A minibinder on the surface of an MmcQ-like protein

The surface that the binder covered on its target, an MmcQ-like protein, consisted of several strands and their adjoining loops. It mixed aromatic and aliphatic side chains with charged and polar ones. The binder was a three-helix minibinder of 67 residues. All structures and outcomes described here were computed, and none was checked by experiment.

Target sequence: MNIETFRGFCLTLPHTTEDMPFGEDFLVFRIANRIFALINLNRVPMSVSLKCEPERAIELREQYPDKIVAGYHLNKKHWNTVFLESLPEALIKEMVQHSYEQVLAKVPKKEREALGV

Starting binder sequence: SNLTVAETASIVFREFLRLKREMKKAGLSEEQIYETLVKIADSLSKAGIIDKDDAYMPLMATMLAKN

In silico complex, binder last:
Amino acid sequence: MNIETFRGFCLTLPHTTEDMPFGEDFLVFRIANRIFALINLNRVPMSVSLKCEPERAIELREQYPDKIVAGYHLNKKHWNTVFLESLPEALIKEMVQHSYEQVLAKVPKKEREALGV
Amino acid sequence: SNLTVAETASIVFREFLRLKREMKKAGLSEEQIYETLVKIADSLSKAGIIDKDDAYMPLMATMLAKN
Repeated sequence: MNIETFRGFCLTLPHTTEDMPFGEDFLVFRIANRIFALINLNRVPMSVSLKCEPERAIELREQYPDKIVAGYHLNKKHWNTVFLESLPEALIKEMVQHSYEQVLAKVPKKEREALGV
Repeated sequence: SNLTVAETASIVFREFLRLKREMKKAGLSEEQIYETLVKIADSLSKAGIIDKDDAYMPLMATMLAKN
């Protein structure tokens, strides 16, 4: 999956916005102003950071060693680093949807209601 | 109190990047820099400035950024 296809899919999710808050090396996608996907444009091969339920995150890393790895130091329990070029497109779309839902679930009820989600 | 989560995260990133550069000049290792920034992120969360989950991305971007 290339960057344009990945970006296009993220933007199909309700109320998703994109911006570059961390300089020119990172593109982020947000729901309710919270990041659910971050692309490291500085890396070859290109990688993305996605939020994942902890048990599912471990299962994915076991199934796809070297393609799905733990997120950087901080919170490897909930974040995976995913290399886009070597994984099935359908799986990447599932992981993006899952990340969006995981982040949305943490949004305060008032804020979710204001967005209609 | 009038800043969005997105605006706060951007400010945190810029401050973390500034601190990383200072700590590198002072001879601190990448691991020492990371540990220091994690403690600051935790303090910001306890002060109600940014949730710990929302601080993860600016910290990760700081550590991965090229100087």

At the start, binder M57, M60 and L64 in helix 3 together covered target F22, F26, I35, L38, Y72 and W79. Each step was made on the template, meaning the best design up to that point, and compared with it.

The first step combined Y34H and A61I. Binder Y34, in helix 2, lay against target H73 and L74 and hydrogen-bonded to their backbone, while A61, in helix 3, touched target F22 and F26. Together the changes were predicted to disfavor binding, and the template was kept. The variant could not be placed reliably on the target. Lost hydrogen bonds or crowding by isoleucine could have been responsible, but the pairing left this open.

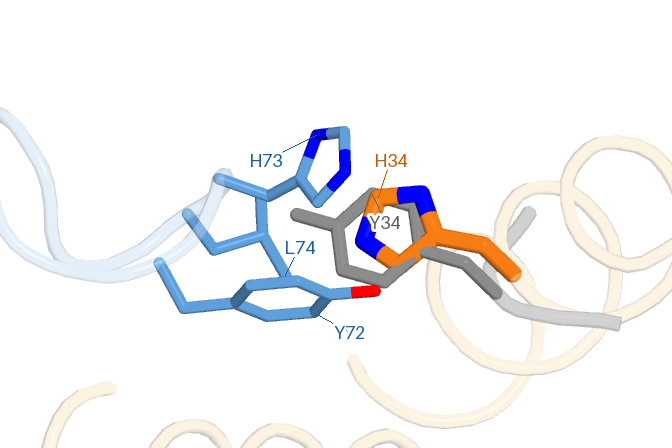
Y34H is shown near target Y72, H73 and L74, with the old side chain gray, the new one orange and target residues blue. Each close-up shows one of several predicted models, with close polar atoms joined by dashes; the description keeps to bonds found in a majority of the models.

Next came L59I, at a helix 3 leucine that rested on target L74. It yielded a binder predicted to be about equivalent to the template and was not adopted. The isoleucine had no consistent contact with the target, and binder Y34 lost its backbone hydrogen bonds and its packing on L74. New contacts of binder M57 with target L74, and of M63 with target H73, may have compensated.

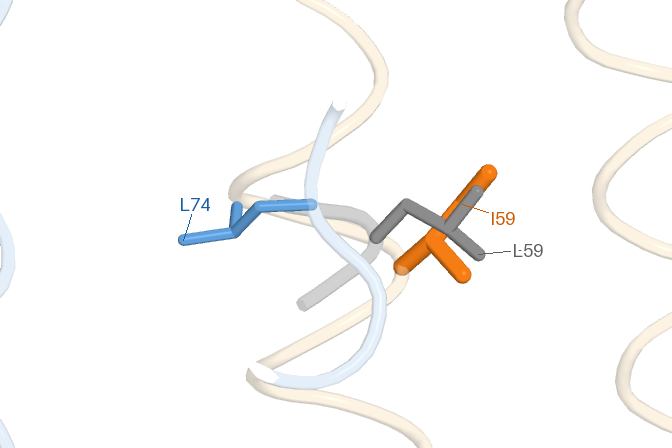
L59I is shown beside target L74.

F13S put a small polar side chain in place of a helix 1 ring that lay against target F22. The change was computed to be affinity-reducing and was set aside. No dependable bound structure emerged, but serine would presumably leave much of the target ring uncovered.

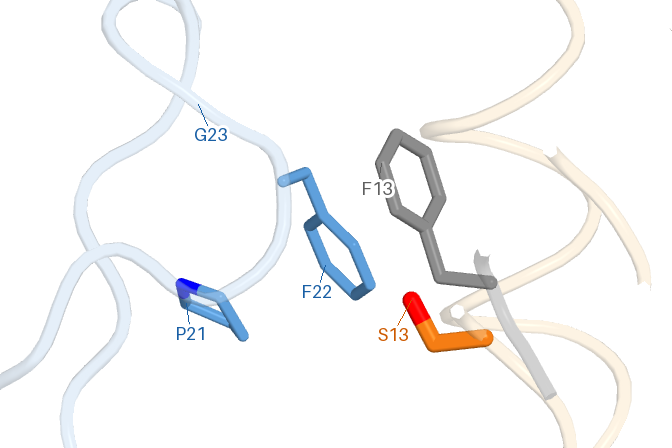
F13S is shown with target P21, F22 and G23.

Y56F and A61L were then made together in helix 3, where Y56 touched target L74 and A61 met target F22 and F26. With both, engagement was expected to be impaired, so the template stood. The variant's position on the target was uncertain. Since Y56F removed only a hydroxyl, crowding by leucine was a plausible cause, although it was not tested alone.

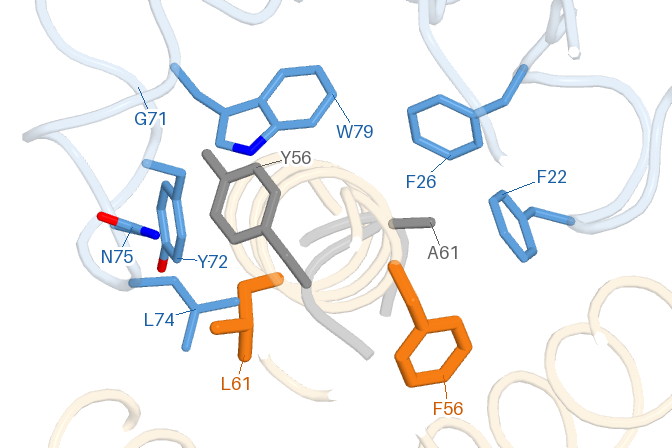
A61L and Y56F, laid onto the earlier design's pose, are shown among target residues including F22, F26, Y72 and L74.

Another step paired V38A in helix 2 with Y56V in helix 3. Binder V38 only grazed target L74, whereas Y56 packed against it. Relative to the template, the pair strengthened the modelled association, and both changes were carried forward. A38 now packed against L74, and V56 against target L74 and N75. Binder A9 reached target F22 and binder D51 formed a salt bridge with target R34, while Y34 stopped packing on L74. The smaller side chains may jointly have let the helices settle closer to the target.

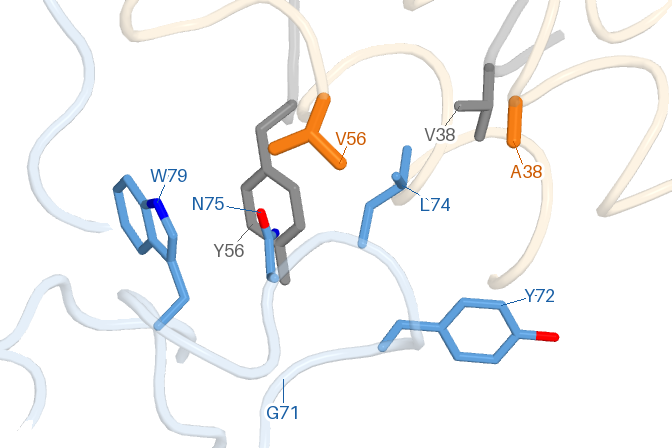
Y56V and V38A are shown with target G71, Y72, L74, N75 and W79.

P58D introduced a carboxylate into helix 3, where proline had touched target F22. Predicted binding went down steeply, and the change was dropped. There was no reliable complex to inspect, but holding a charge against a nonpolar ring would probably cost it water without supplying a polar partner.

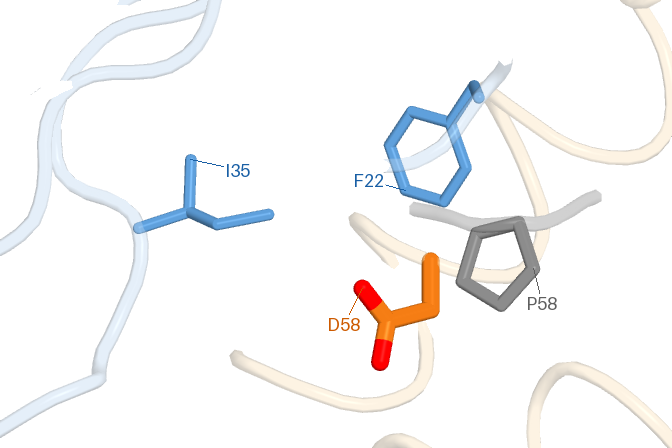
P58D is shown near target F22 and I35.

A6G and M63S followed as a pair. Binder A6, in helix 1, lightly brushed target D19, P21 and R30, and M63, in helix 3, lay on target Y72. The changes were predicted to disfavor binding strongly and were not kept. The bound arrangement was unresolved. Glycine may have destabilized its helix, serine may have uncovered Y72, or both.

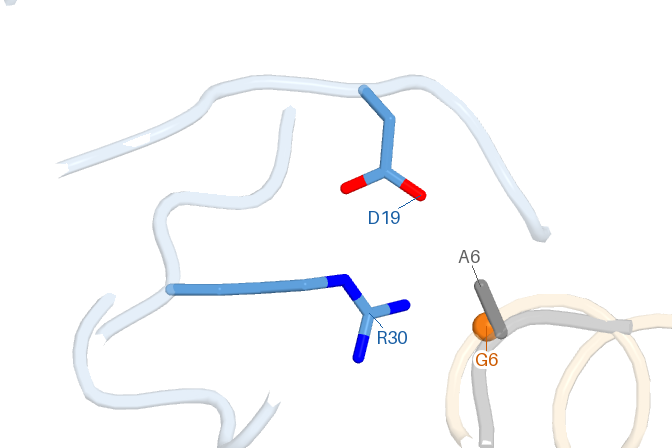
A6G is shown with target D19 and R30.

F13I exchanged the helix 1 ring that met target F22 for a branched aliphatic group. It yielded a far looser binder in the prediction, and phenylalanine was retained. No trustworthy placement was found. Nonpolar character alone seemed insufficient here, perhaps because isoleucine lacks the reach and flat face of a ring.

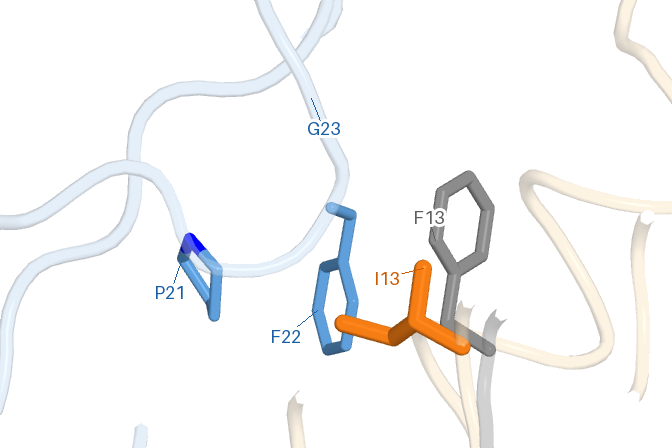
F13I, laid onto the earlier design's pose, is shown with target P21, F22 and G23.

F13S was then repeated, removing the same partner of target F22 from a template that now carried A38 and V56. It was computed to be strongly affinity-reducing and was discarded, again without a well-defined complex. Both replacements tried at this position thus suggested a need for the aromatic ring.

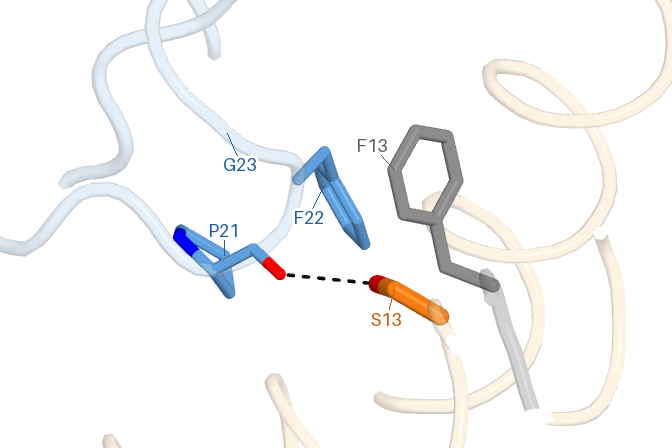
F13S is shown beside target P21, F22 and G23.

A6L and A61L enlarged two alanines, one in helix 1 at the edge of target D19, P21 and R30, the other in helix 3 against target F22 and F26. Engagement was expected to be severely impaired, and the template was unchanged. The binder had no clear placement, so crowding remained an inference. Every variant with a larger residue at position 61 had ranked lower, but each also carried a second change.

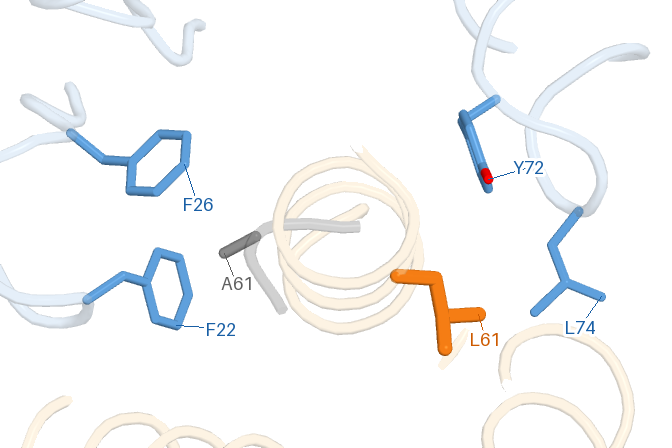
A61L, laid onto the earlier design's pose, is shown with target F22, F26, Y72 and L74.

L59V shortened a helix 3 leucine that by now only skimmed target L74. Relative to the template, it strengthened the predicted association and was carried forward. Valine made no persistent contact with the target, and binder V56 lost its packing on L74 in this model. The contacts did not explain the gain, or why isoleucine had been neutral earlier.

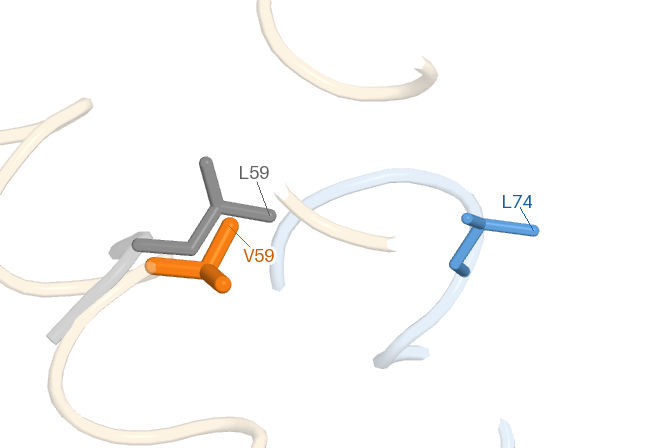
L59V is shown beside target L74.

P58A replaced the helix 3 proline that lay against target F22. Computed binding went up, and the change joined the template. Alanine kept the contact with F22. Binder A6 now packed against target D19, and binder D53 traded a salt bridge with target R34 for one with K51, also touching W79. The bridge from binder D51 to R34 was lost, as was a hydrogen bond from binder S10 to the backbone of target P21. Alanine probably allowed a more regular helix than proline while remaining nonpolar, unlike aspartate.

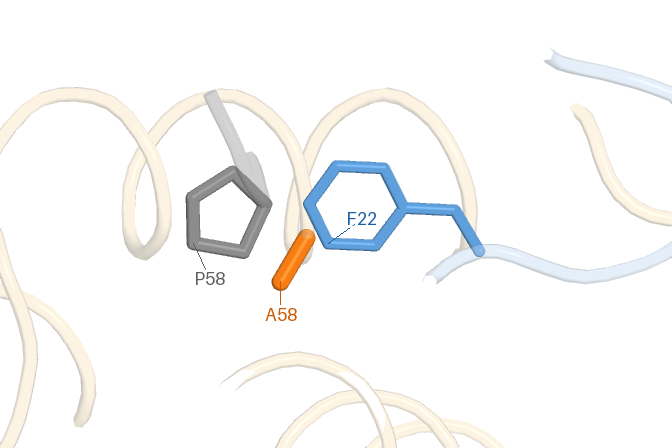
P58A is shown beside target F22.

Y34N placed a small amide in helix 2, where the tyrosine now packed only against target H73. Its predicted influence on binding was neutral, and tyrosine stayed. Asparagine still touched H73 and also hydrogen-bonded to it. Elsewhere, binder A38 gained contact with target L74 as M57 and M60 lost it, among other shifts. These exchanges apparently balanced, suggesting that the ring was dispensable in this template.

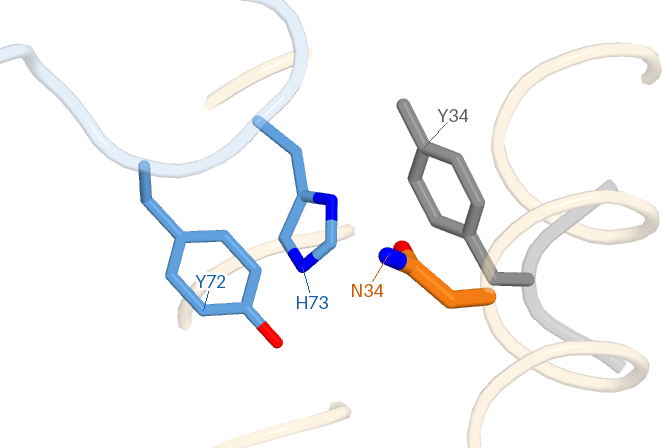
Y34N is shown with target Y72 and H73.

V5A trimmed a helix 1 valine that rested on target N33. It yielded a binder modelled as comparable to the template and was not taken up. Alanine still reached N33, which probably explained the tolerance. Binder D53 gained a hydrogen bond to target W79, while binder D54 lost contact with target I35.

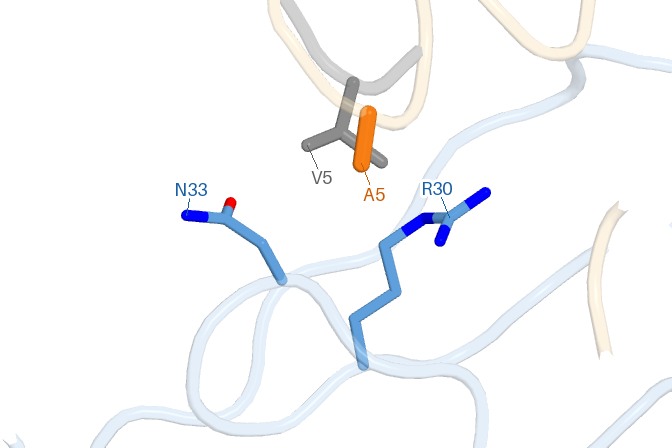
V5A is shown with target R30 and N33.

D54V and V56I were made together in helix 3. Binder D54 formed a salt bridge with target R30 and touched I35, and V56 lay against target L74 in the current template. The pair was computed to be strongly affinity-reducing and was rejected. Both new residues kept their packing partners, but the bridge to R30 was gone, and binder A6 and A9 lost contact with target D19 and F22, respectively. New polar links from binder D51 to target R34 and from D53 to target W79 did not make up the difference. The missing carboxylate was a likely cause, though the added bulk at position 56 could have contributed.

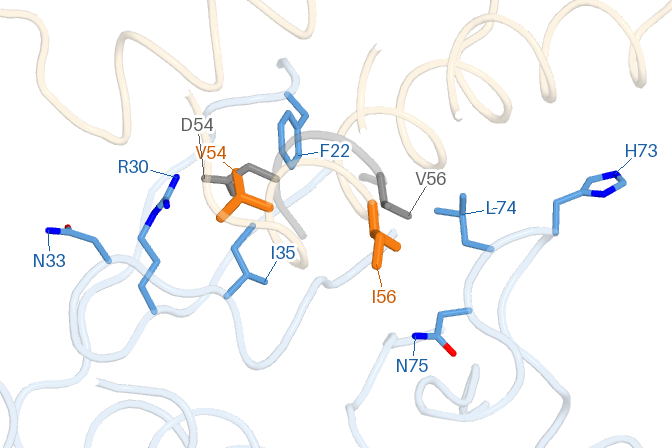
D54V and V56I are shown among target residues including R30, I35, L74 and N75.

D53W put a large aromatic group in place of the helix 3 aspartate that paired with target K51 and touched W79. Engagement was expected to be preserved, and the template remained. Tryptophan gave up the salt bridge but lay against target N75, H78 and W79, so broader packing may have offset the lost charge pair.

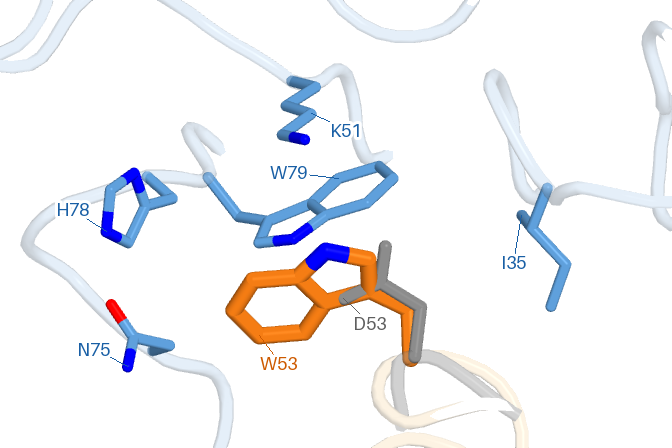
D53W is shown with target I35, K51, N75, H78 and W79.

The best design of the series carried V38A, Y56V, P58A and L59V. It ranked far above the start in predicted binding, and its interface was modelled with confidence.

Final binder sequence: SNLTVAETASIVFREFLRLKREMKKAGLSEEQIYETLAKIADSLSKAGIIDKDDAVMAVMATMLAKN

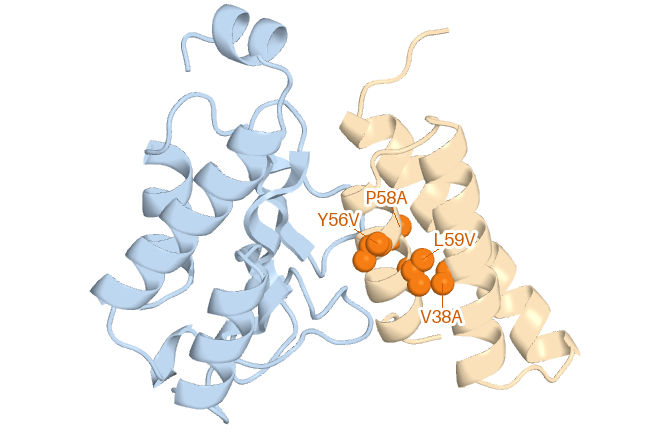
The whole final complex is shown with the target pale blue, the binder pale orange and the side chains that differ from the start as orange spheres.

Overall, the predictions favored a nonpolar face on helix 3, with binder M57, M60, M63 and L64 spread over the target patch around F22, F26, L38, Y72, L74 and W79, although none of the four was varied alone. Target F22 was best served by an aromatic ring at binder position 13 and small nonpolar residues at 58 and probably 61. Near target L74, the predictions preferred the compact pair A38 and V56, along with valine at 59. An acidic residue at 54, facing target R30, also appeared valuable, whereas positions 5, 34 and 53 each tolerated a substitute that stayed in touch with the target. The predictions argued against removing the ring at 13 or placing aspartate at 58. On the weaker evidence of paired changes, they also discouraged enlarging A61, replacing A6 with glycine or leucine, shortening M63 to serine and removing the charge of D54.